# A minibinder against an AraC family regulator

The target was an AraC family transcriptional regulator from Bacillota, possibly a single domain of it: DSLWVCRIKKYLIQILGMLEEMNHSSEKSPVNLALEYIHINYSDKIRLEDLTRCAHFNRVSLNKSFQDLCGCTAMAYLLAYRLKVAESLLTHTDMSLSEVARATGFEYDTYFIKQFTAKRGMTPTEFRNTSREFAKCQ

The starting design was a helical minibinder of 64 residues: MSVLEELEKILDVMKEDVKANKDNSQVVAAHFQVLFTVADLYSDNKEVQEIIAEYMQKFKEAAQ

Modelled complex:
């Protein structure tokens, strides 16, 4: 049905909100607001302006905070996060490479394959095959 | 009811949603993405990890 995107975002917001309350304080720093936005919306197009707006920070301050906390810029964090989710999809599902790329917010399969290969040292297909061989030994 | 019991209730609802939409790989994958996101963000929480691992299997079964 056409409402599934909204349902998924609702589930994620509910779960993350509950688990965060279990662990902690009610204060959210601007970088944590941007991280939350990324973790919820990574499958959609995200511009840096989306992050600065939700965090109420300018670009310089936001990226400085990301550098301090994560060791990279906000947009580099997004790329790394998308690739991490793609690894999990490759390991745990039978989705095609096109489906994985789309589900993790990549516009083009060729860009996804290039970025994944650069980050992991092997293609998404090779990664999937290796992950399944390791799981069989478990 | 504990937070972890509330988590399991939401995951059970999601499992039924996976079952109802098993023919739509995009929808199924999106449900798995929620599990992956939670596991990654709470990697230090053993109880959350155990629940996510349990529901990974339940989601796989629901999608079959």
């Amino acid at each position: 049905d056409s409402l599934w995107v909204c349902r998924i975002k609702k589930y994620l917001i509910q779960i993350l909100g509950m688990l965060e309350e279990m662990n902690h304080s009610s204060e959210k720093s601007p970088v944590n607001l941007a991280l939350e936005y990324i973790h919820i919306n990574y499958s959609d197009k995200i511009r840096l302006e989306d992050l600065t707006r939700c965090a109420h920070f300018n670009r310089v301050s936001l990226n400085k905070s990301f550098q301090d906390l994560c060791g990279c810029t906000a947009m580099a964090y997004l790329l790394a996060y998308r690739l991490k989710v793609a690894e999990s999809l490759l390991t745990h599902t039978d989705m095609s490479l096109s489906e994985v790329a789309r589900a993790t917010g990549f516009e083009y399969d060729t860009y996804f394959i290039k970025q994944f290969t650069a980050k992991r040292g092997m293609t998404p297909t090779e990664f999937r095959n290796t992950s399944r061989e390791f799981a069989k030994c478990q | 009811m504990s937070v972890l019991e509330e988590l399991e209730k939401i995951l059970d609802v999601m499992k039924e949603d996976v079952k109802a939409n098993k023919d739509n790989s995009q929808v199924v994958a999106a449900h798995f993405q929620v599990l992956f996101t939670v596991a990654d963000l709470y990697s230090d929480n053993k109880e959350v990890q155990e629940i996510i691992a349990e529901y990974m299997q339940k989601f796989k079964e629901a999608a079959q």

The site was built mostly from target helices. A largely hydrophobic stretch, including target W4, I8, Y11, L12, I15, M18, L19 and M22, faced helices 1 and 2 of the binder. Helix 2 also reached a more mixed surface around target H39, Y42, Y81, K84 and L89. In the starting design, binder D17 formed a salt bridge with target R7, and binder D40 formed another with target K84.

All structures and binding effects described here were computed rather than measured. Each mutant was made from the running best, initially the starting design, and compared with it. Mutations always refer to the binder.

## Helix 1 and the patch at target H39 and Y81

Following M14Q, in helix 1, the binder–target complex showed essentially unchanged predicted binding. Glutamine lay against target Y11, as methionine had. Binder H31 gained contact with that tyrosine, while binder D17 lost its hydrogen bond to it and binder V34 moved off target I8. The gains and losses may have offset each other, and the starting design remained the running best.

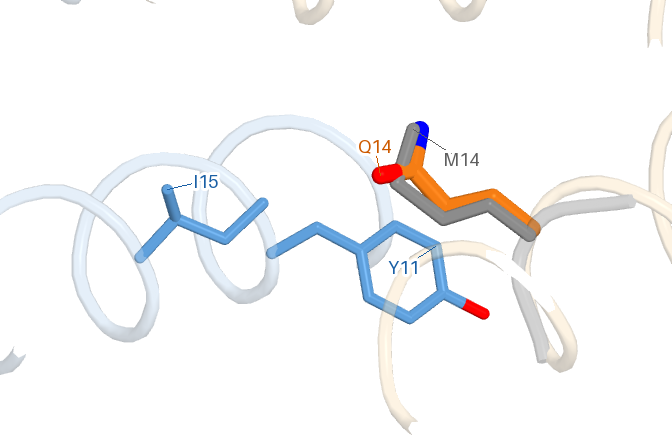
M14Q beside target Y11 and I15, with the old side chain in gray, the new one in orange and target residues in blue. Dashes in these pictures mark polar contacts in a single prediction; some don't hold up in repeat predictions, and the text doesn't count them.

As a variant of the running best, T37S in helix 2 was predicted to be a much stronger binder of the target. Threonine had rested on target L12 and hydrogen-bonded to target Y81. Serine kept both interactions and added packing and a hydrogen bond with target H39. Removing the methyl group plausibly let the hydroxyl settle between the two polar rings. Elsewhere, binder V3, I10 and S25 picked up target L19, Q14 and T93, respectively, while binder A29 left target M95 and binder Q33 left target Y42. This mutant became the running best.

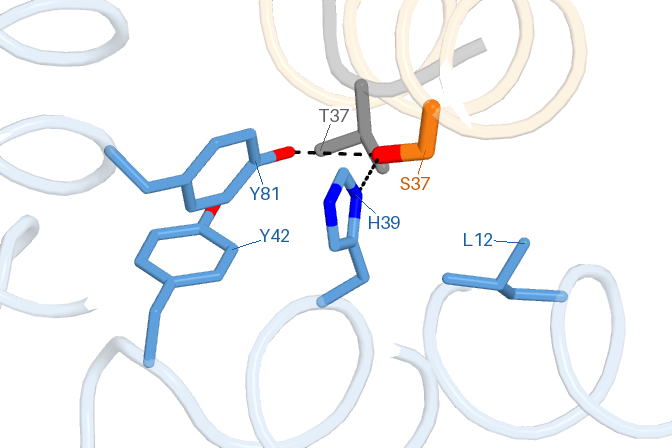
T37S among target L12, H39, Y42 and Y81.

Engineered into the running best, the L7K mutation in helix 1 loosened predicted binding to the target. Leucine had sat against target I15. Lysine lay along target M18, L19 and M22 instead, and binder V3 lost touch with target L19. Although lysine reached more residues, none could pair with its charge, which probably made it a poor substitute on this greasy surface. L7 was kept.

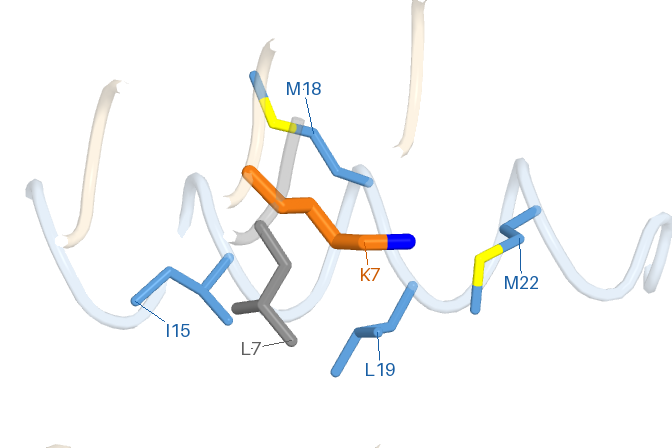
L7K with target I15, M18, L19 and M22.

## The central face of helix 2

Following D40T, the modelled complex showed severely impaired binding. Aspartate had packed against target H39 and formed the salt bridge with target K84. Threonine touched target H39 and Y81 but had no charge to offer the lysine. Binder Q33 also lost a hydrogen bond that it made to target Y81 in the running best. The missing ion pair was a likely cause, and the mutation was dropped.

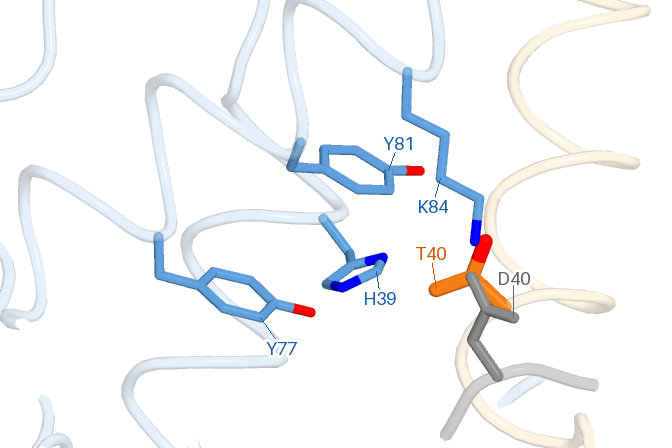
D40T near target H39, Y77, Y81 and K84.

The H31N variant was expected to be a weaker binder than the running best. The histidine ring had leaned on target I8, whereas asparagine only grazed target I8 and Y11. A smaller polar group apparently covered the isoleucine less well, and H31 stayed.

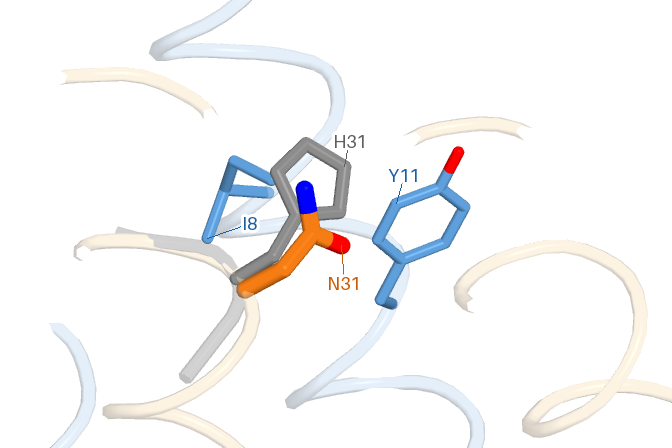
H31N next to target I8 and Y11.

Introducing V34T weakened computed binding to the target. Both valine and threonine packed against target L12, so the contacts alone did not explain the result. The two side chains have nearly the same shape, but threonine replaces a methyl group with a hydroxyl, which is probably costly to bury against a leucine. Valine was retained.

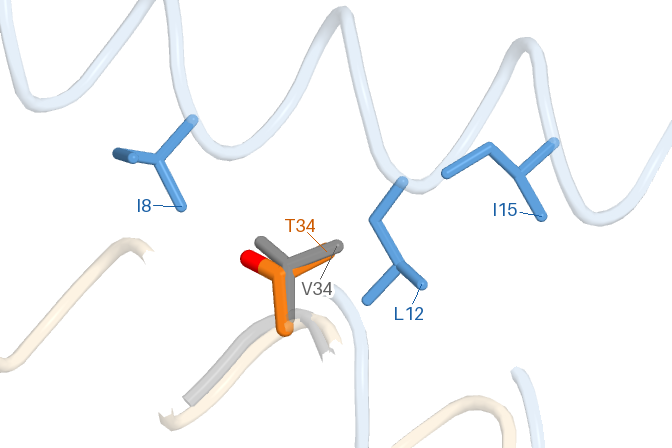
V34T facing target I8, L12 and I15.

Following V34F, the complex was predicted to bind far less well. Phenylalanine spread beyond target L12 to target I8, Y11 and I15, and its neighbors rearranged. Binder I10 reached target Y11, binder A29 reached target L89, and binder Q33 regained a hydrogen bond to target Y42. However, binder V13 lost its packing on target Y11, binder D17 lost its hydrogen bond to that residue, and binder A30 came off target I8. The ring seemed to win its contacts by disturbing an already close fit, and it was not carried forward.

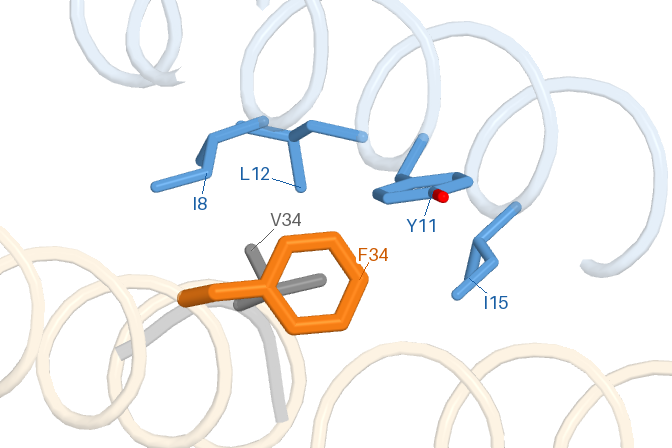
V34F amid target I8, Y11, L12 and I15.

As a variant of the running best, V38W was predicted to be a much weaker binder. Valine had packed against target I15. The mutant could not be placed on the target with confidence, so there were no reliable new contacts to interpret. One possibility is that an indole was too large for the space between helix 2 and the target. V38 stayed.

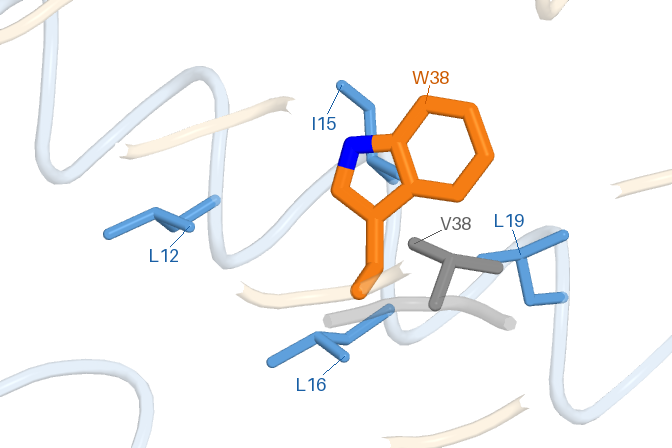
V38W with target L12, I15, L16 and L19.

In the running best, the D40V mutation greatly loosened modelled binding. Valine touched target H39, Y81 and K84, but could not form the salt bridge. Binder Q33 traded its hydrogen bond with target Y81 for one with target Y42, binder F36 touched target S88, and binder Q26 left target M95. Together with D40T, this suggested that packing by a neutral, branched side chain could not replace the carboxylate. Aspartate was kept.

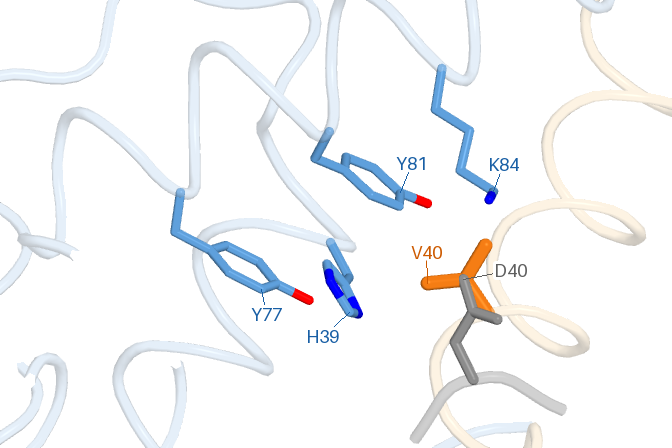
D40V beside target H39, Y77, Y81 and K84.

## The start of helix 2 and the surface around target Y11

After A29F, near the start of helix 2, predicted binding was about the same. Alanine had only brushed target L89 and T93, while phenylalanine lay against target V85, S88 and L89. There was evidently room for a ring, but the contacts did not explain why the added packing brought no benefit. The running best kept alanine.

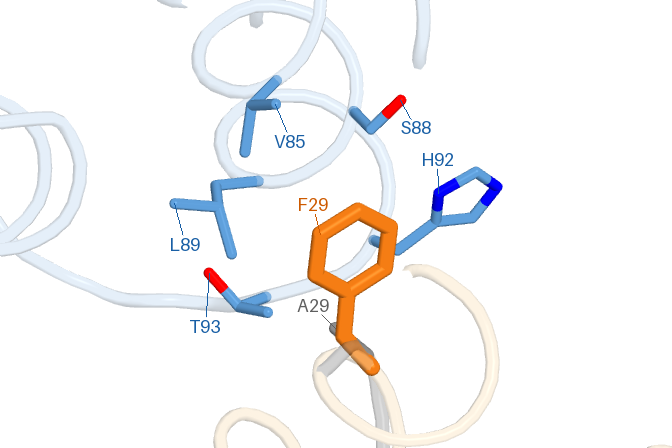
A29F with target V85, S88, L89, H92 and T93.

M14Q, now made in the running best carrying S37, was predicted to give a far weaker binder. As before, glutamine took over methionine's contact with target Y11, binder H31 gained contact with the tyrosine, and binder D17 lost its hydrogen bond. This time binder L4 also left target M22, binder A29 reached target M95, and binder S25 exchanged packing on target T93 for a hydrogen bond to target E99. The local changes were much like those in the starting design, so they did not account for the different outcome. Tolerance of this mutation appeared to depend on the background, and M14 was retained.

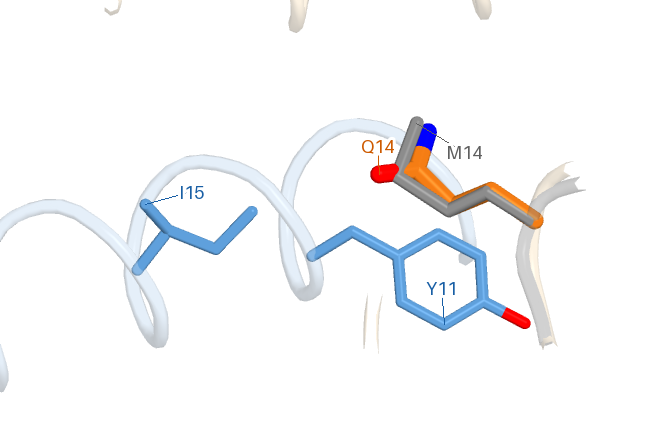
M14Q near target Y11 and I15, with the previous binder superimposed on the new pose.

Engineered into helix 1 of the running best, V13W sharply reduced computed binding. Valine had packed against target Y11, but the much larger tryptophan hardly reached it. Farther away, the hydrogen bond between binder Q33 and target Y81 disappeared. The indole presumably could not adopt an orientation that replaced valine's close contact, and V13 stayed.

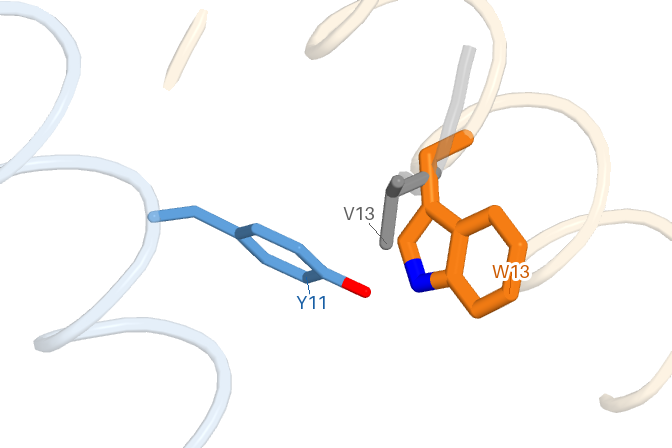
V13W beside target Y11.

Following V27E, in helix 2, the complex showed strongly impaired binding in the prediction. Glutamate preserved valine's contact with target W4 and added a salt bridge to target R7, so no lost contact explained the decline. A carboxylate may have been unfavorable against the tryptophan, or too close to binder D17, which already paired with that arginine. The mutation was discarded.

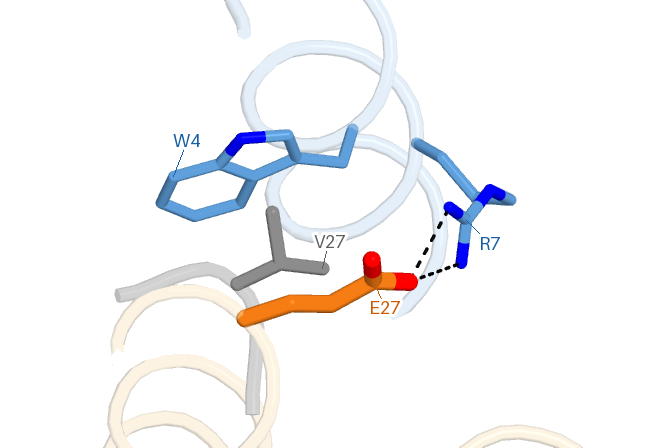
V27E with target W4 and R7.

Compared with the running best, H31S was expected to be a much weaker binder. Serine scarcely touched target I8, which histidine had packed against. Contacts also shifted near the target's loop: binder S25 left target T93 and hydrogen-bonded to target E99, binder F32 met target T93, and binder A29 replaced binder Q26 on target M95. Serine is smaller than asparagine and fared worse, consistent with a need for enough bulk to cover the isoleucine. Histidine was kept.

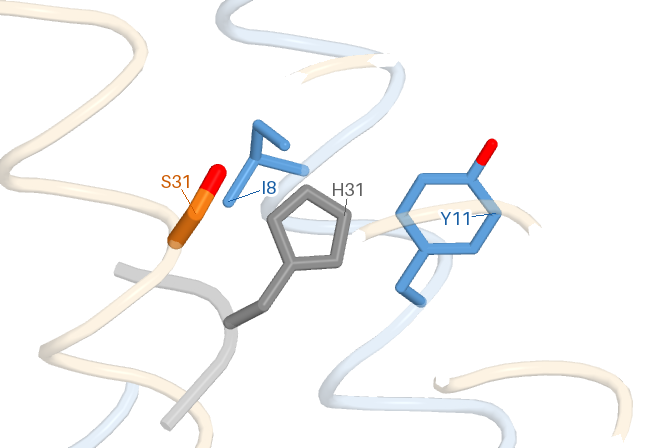
H31S near target I8 and Y11.

## The rim and the hydrophobic center

Engineered into helix 2 of the running best, the F36N mutation tightened predicted binding to the target. Phenylalanine had packed against target S88, L89 and H92 in the starting design, but made no consistent target contact once S37 was present. Asparagine made none either, so the contacts did not explain the gain. Replacing an unengaged hydrophobic ring with a polar group may have suited a position left facing solvent. T37S/F36N became the running best.

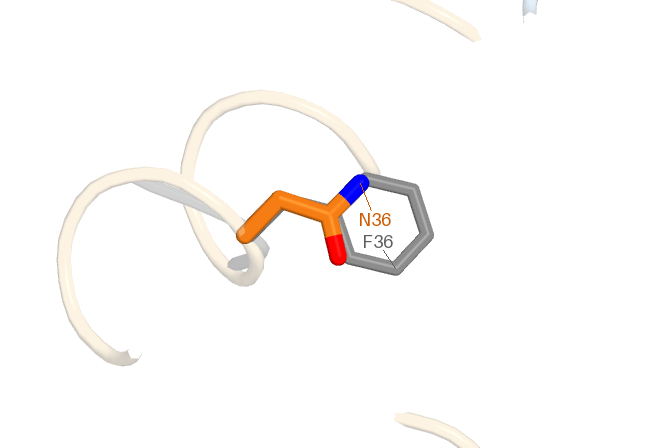
F36N, with no target residue near enough to be drawn.

Following I10V, in helix 1, modelled binding was largely unchanged. Isoleucine had touched target Q14, I15 and M18. The shorter valine gave up target Q14, and binder V3 lost contact with target L19. Keeping the hydrophobic contacts with target I15 and M18 was apparently sufficient, but with no gain, I10 stayed.

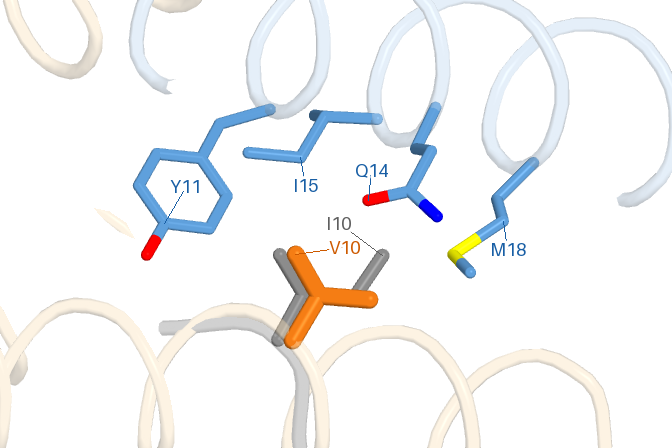
I10V with target Y11, Q14, I15 and M18.

As a variant of the running best, V34I was computed to be a weaker binder of the target. Isoleucine extended valine's contact with target L12 to include target I8 and Y11, and binder D17 gained packing against target R7. Taken with V34F and V34T, this suggested a snug nonpolar space in which even one extra carbon was unwelcome. Valine was retained.

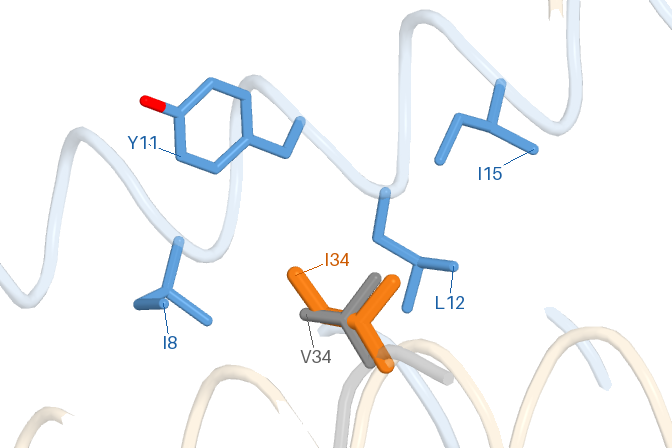
V34I among target I8, Y11, L12 and I15.

## The resulting design

The best design overall carried T37S/F36N. It had a confidently modelled interface and was predicted to bind far better than the starting design.

Its sequence was: MSVLEELEKILDVMKEDVKANKDNSQVVAAHFQVLNSVADLYSDNKEVQEIIAEYMQKFKEAAQ

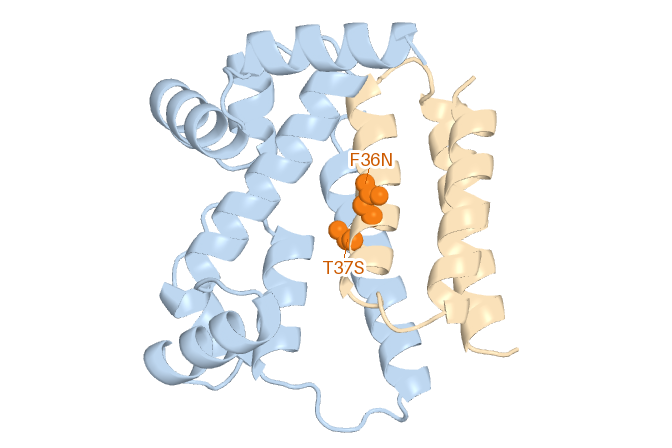
The final complex, with the target in pale blue, the binder in pale orange and the side chains changed from the start as orange spheres.

## What the target wants from a binder

The predictions favored a closely fitted, mostly nonpolar face against the target's hydrophobic stretch. Binder L7 and V38 covered target I15, binder V34 met target L12, and binder V13 and M14 met target Y11. Binder V27 rested on target W4, and the ring of binder H31 on target I8. Binder position 10 accepted isoleucine or valine, and position 29 accepted alanine or phenylalanine. Binder V3 and L41 and the D17 salt bridge to target R7 also belonged to the interface, but were never mutated.

Beside this face, the predictions favored specific polar groups: a small hydroxyl at binder position 37 to bond with target H39 and Y81, and a carboxylate at position 40 to pair with target K84. At position 36, out of steady contact with the target, asparagine was preferred to phenylalanine.

The predictions disfavored larger side chains at binder positions 13, 34 and 38, smaller ones at 31, and removal of the charge at 40. They also disfavored lysine at 7, glutamate at 27, threonine at 34 and, once S37 was present, glutamine at 14. Extra contacts, even a new salt bridge, were no guarantee of better predicted binding.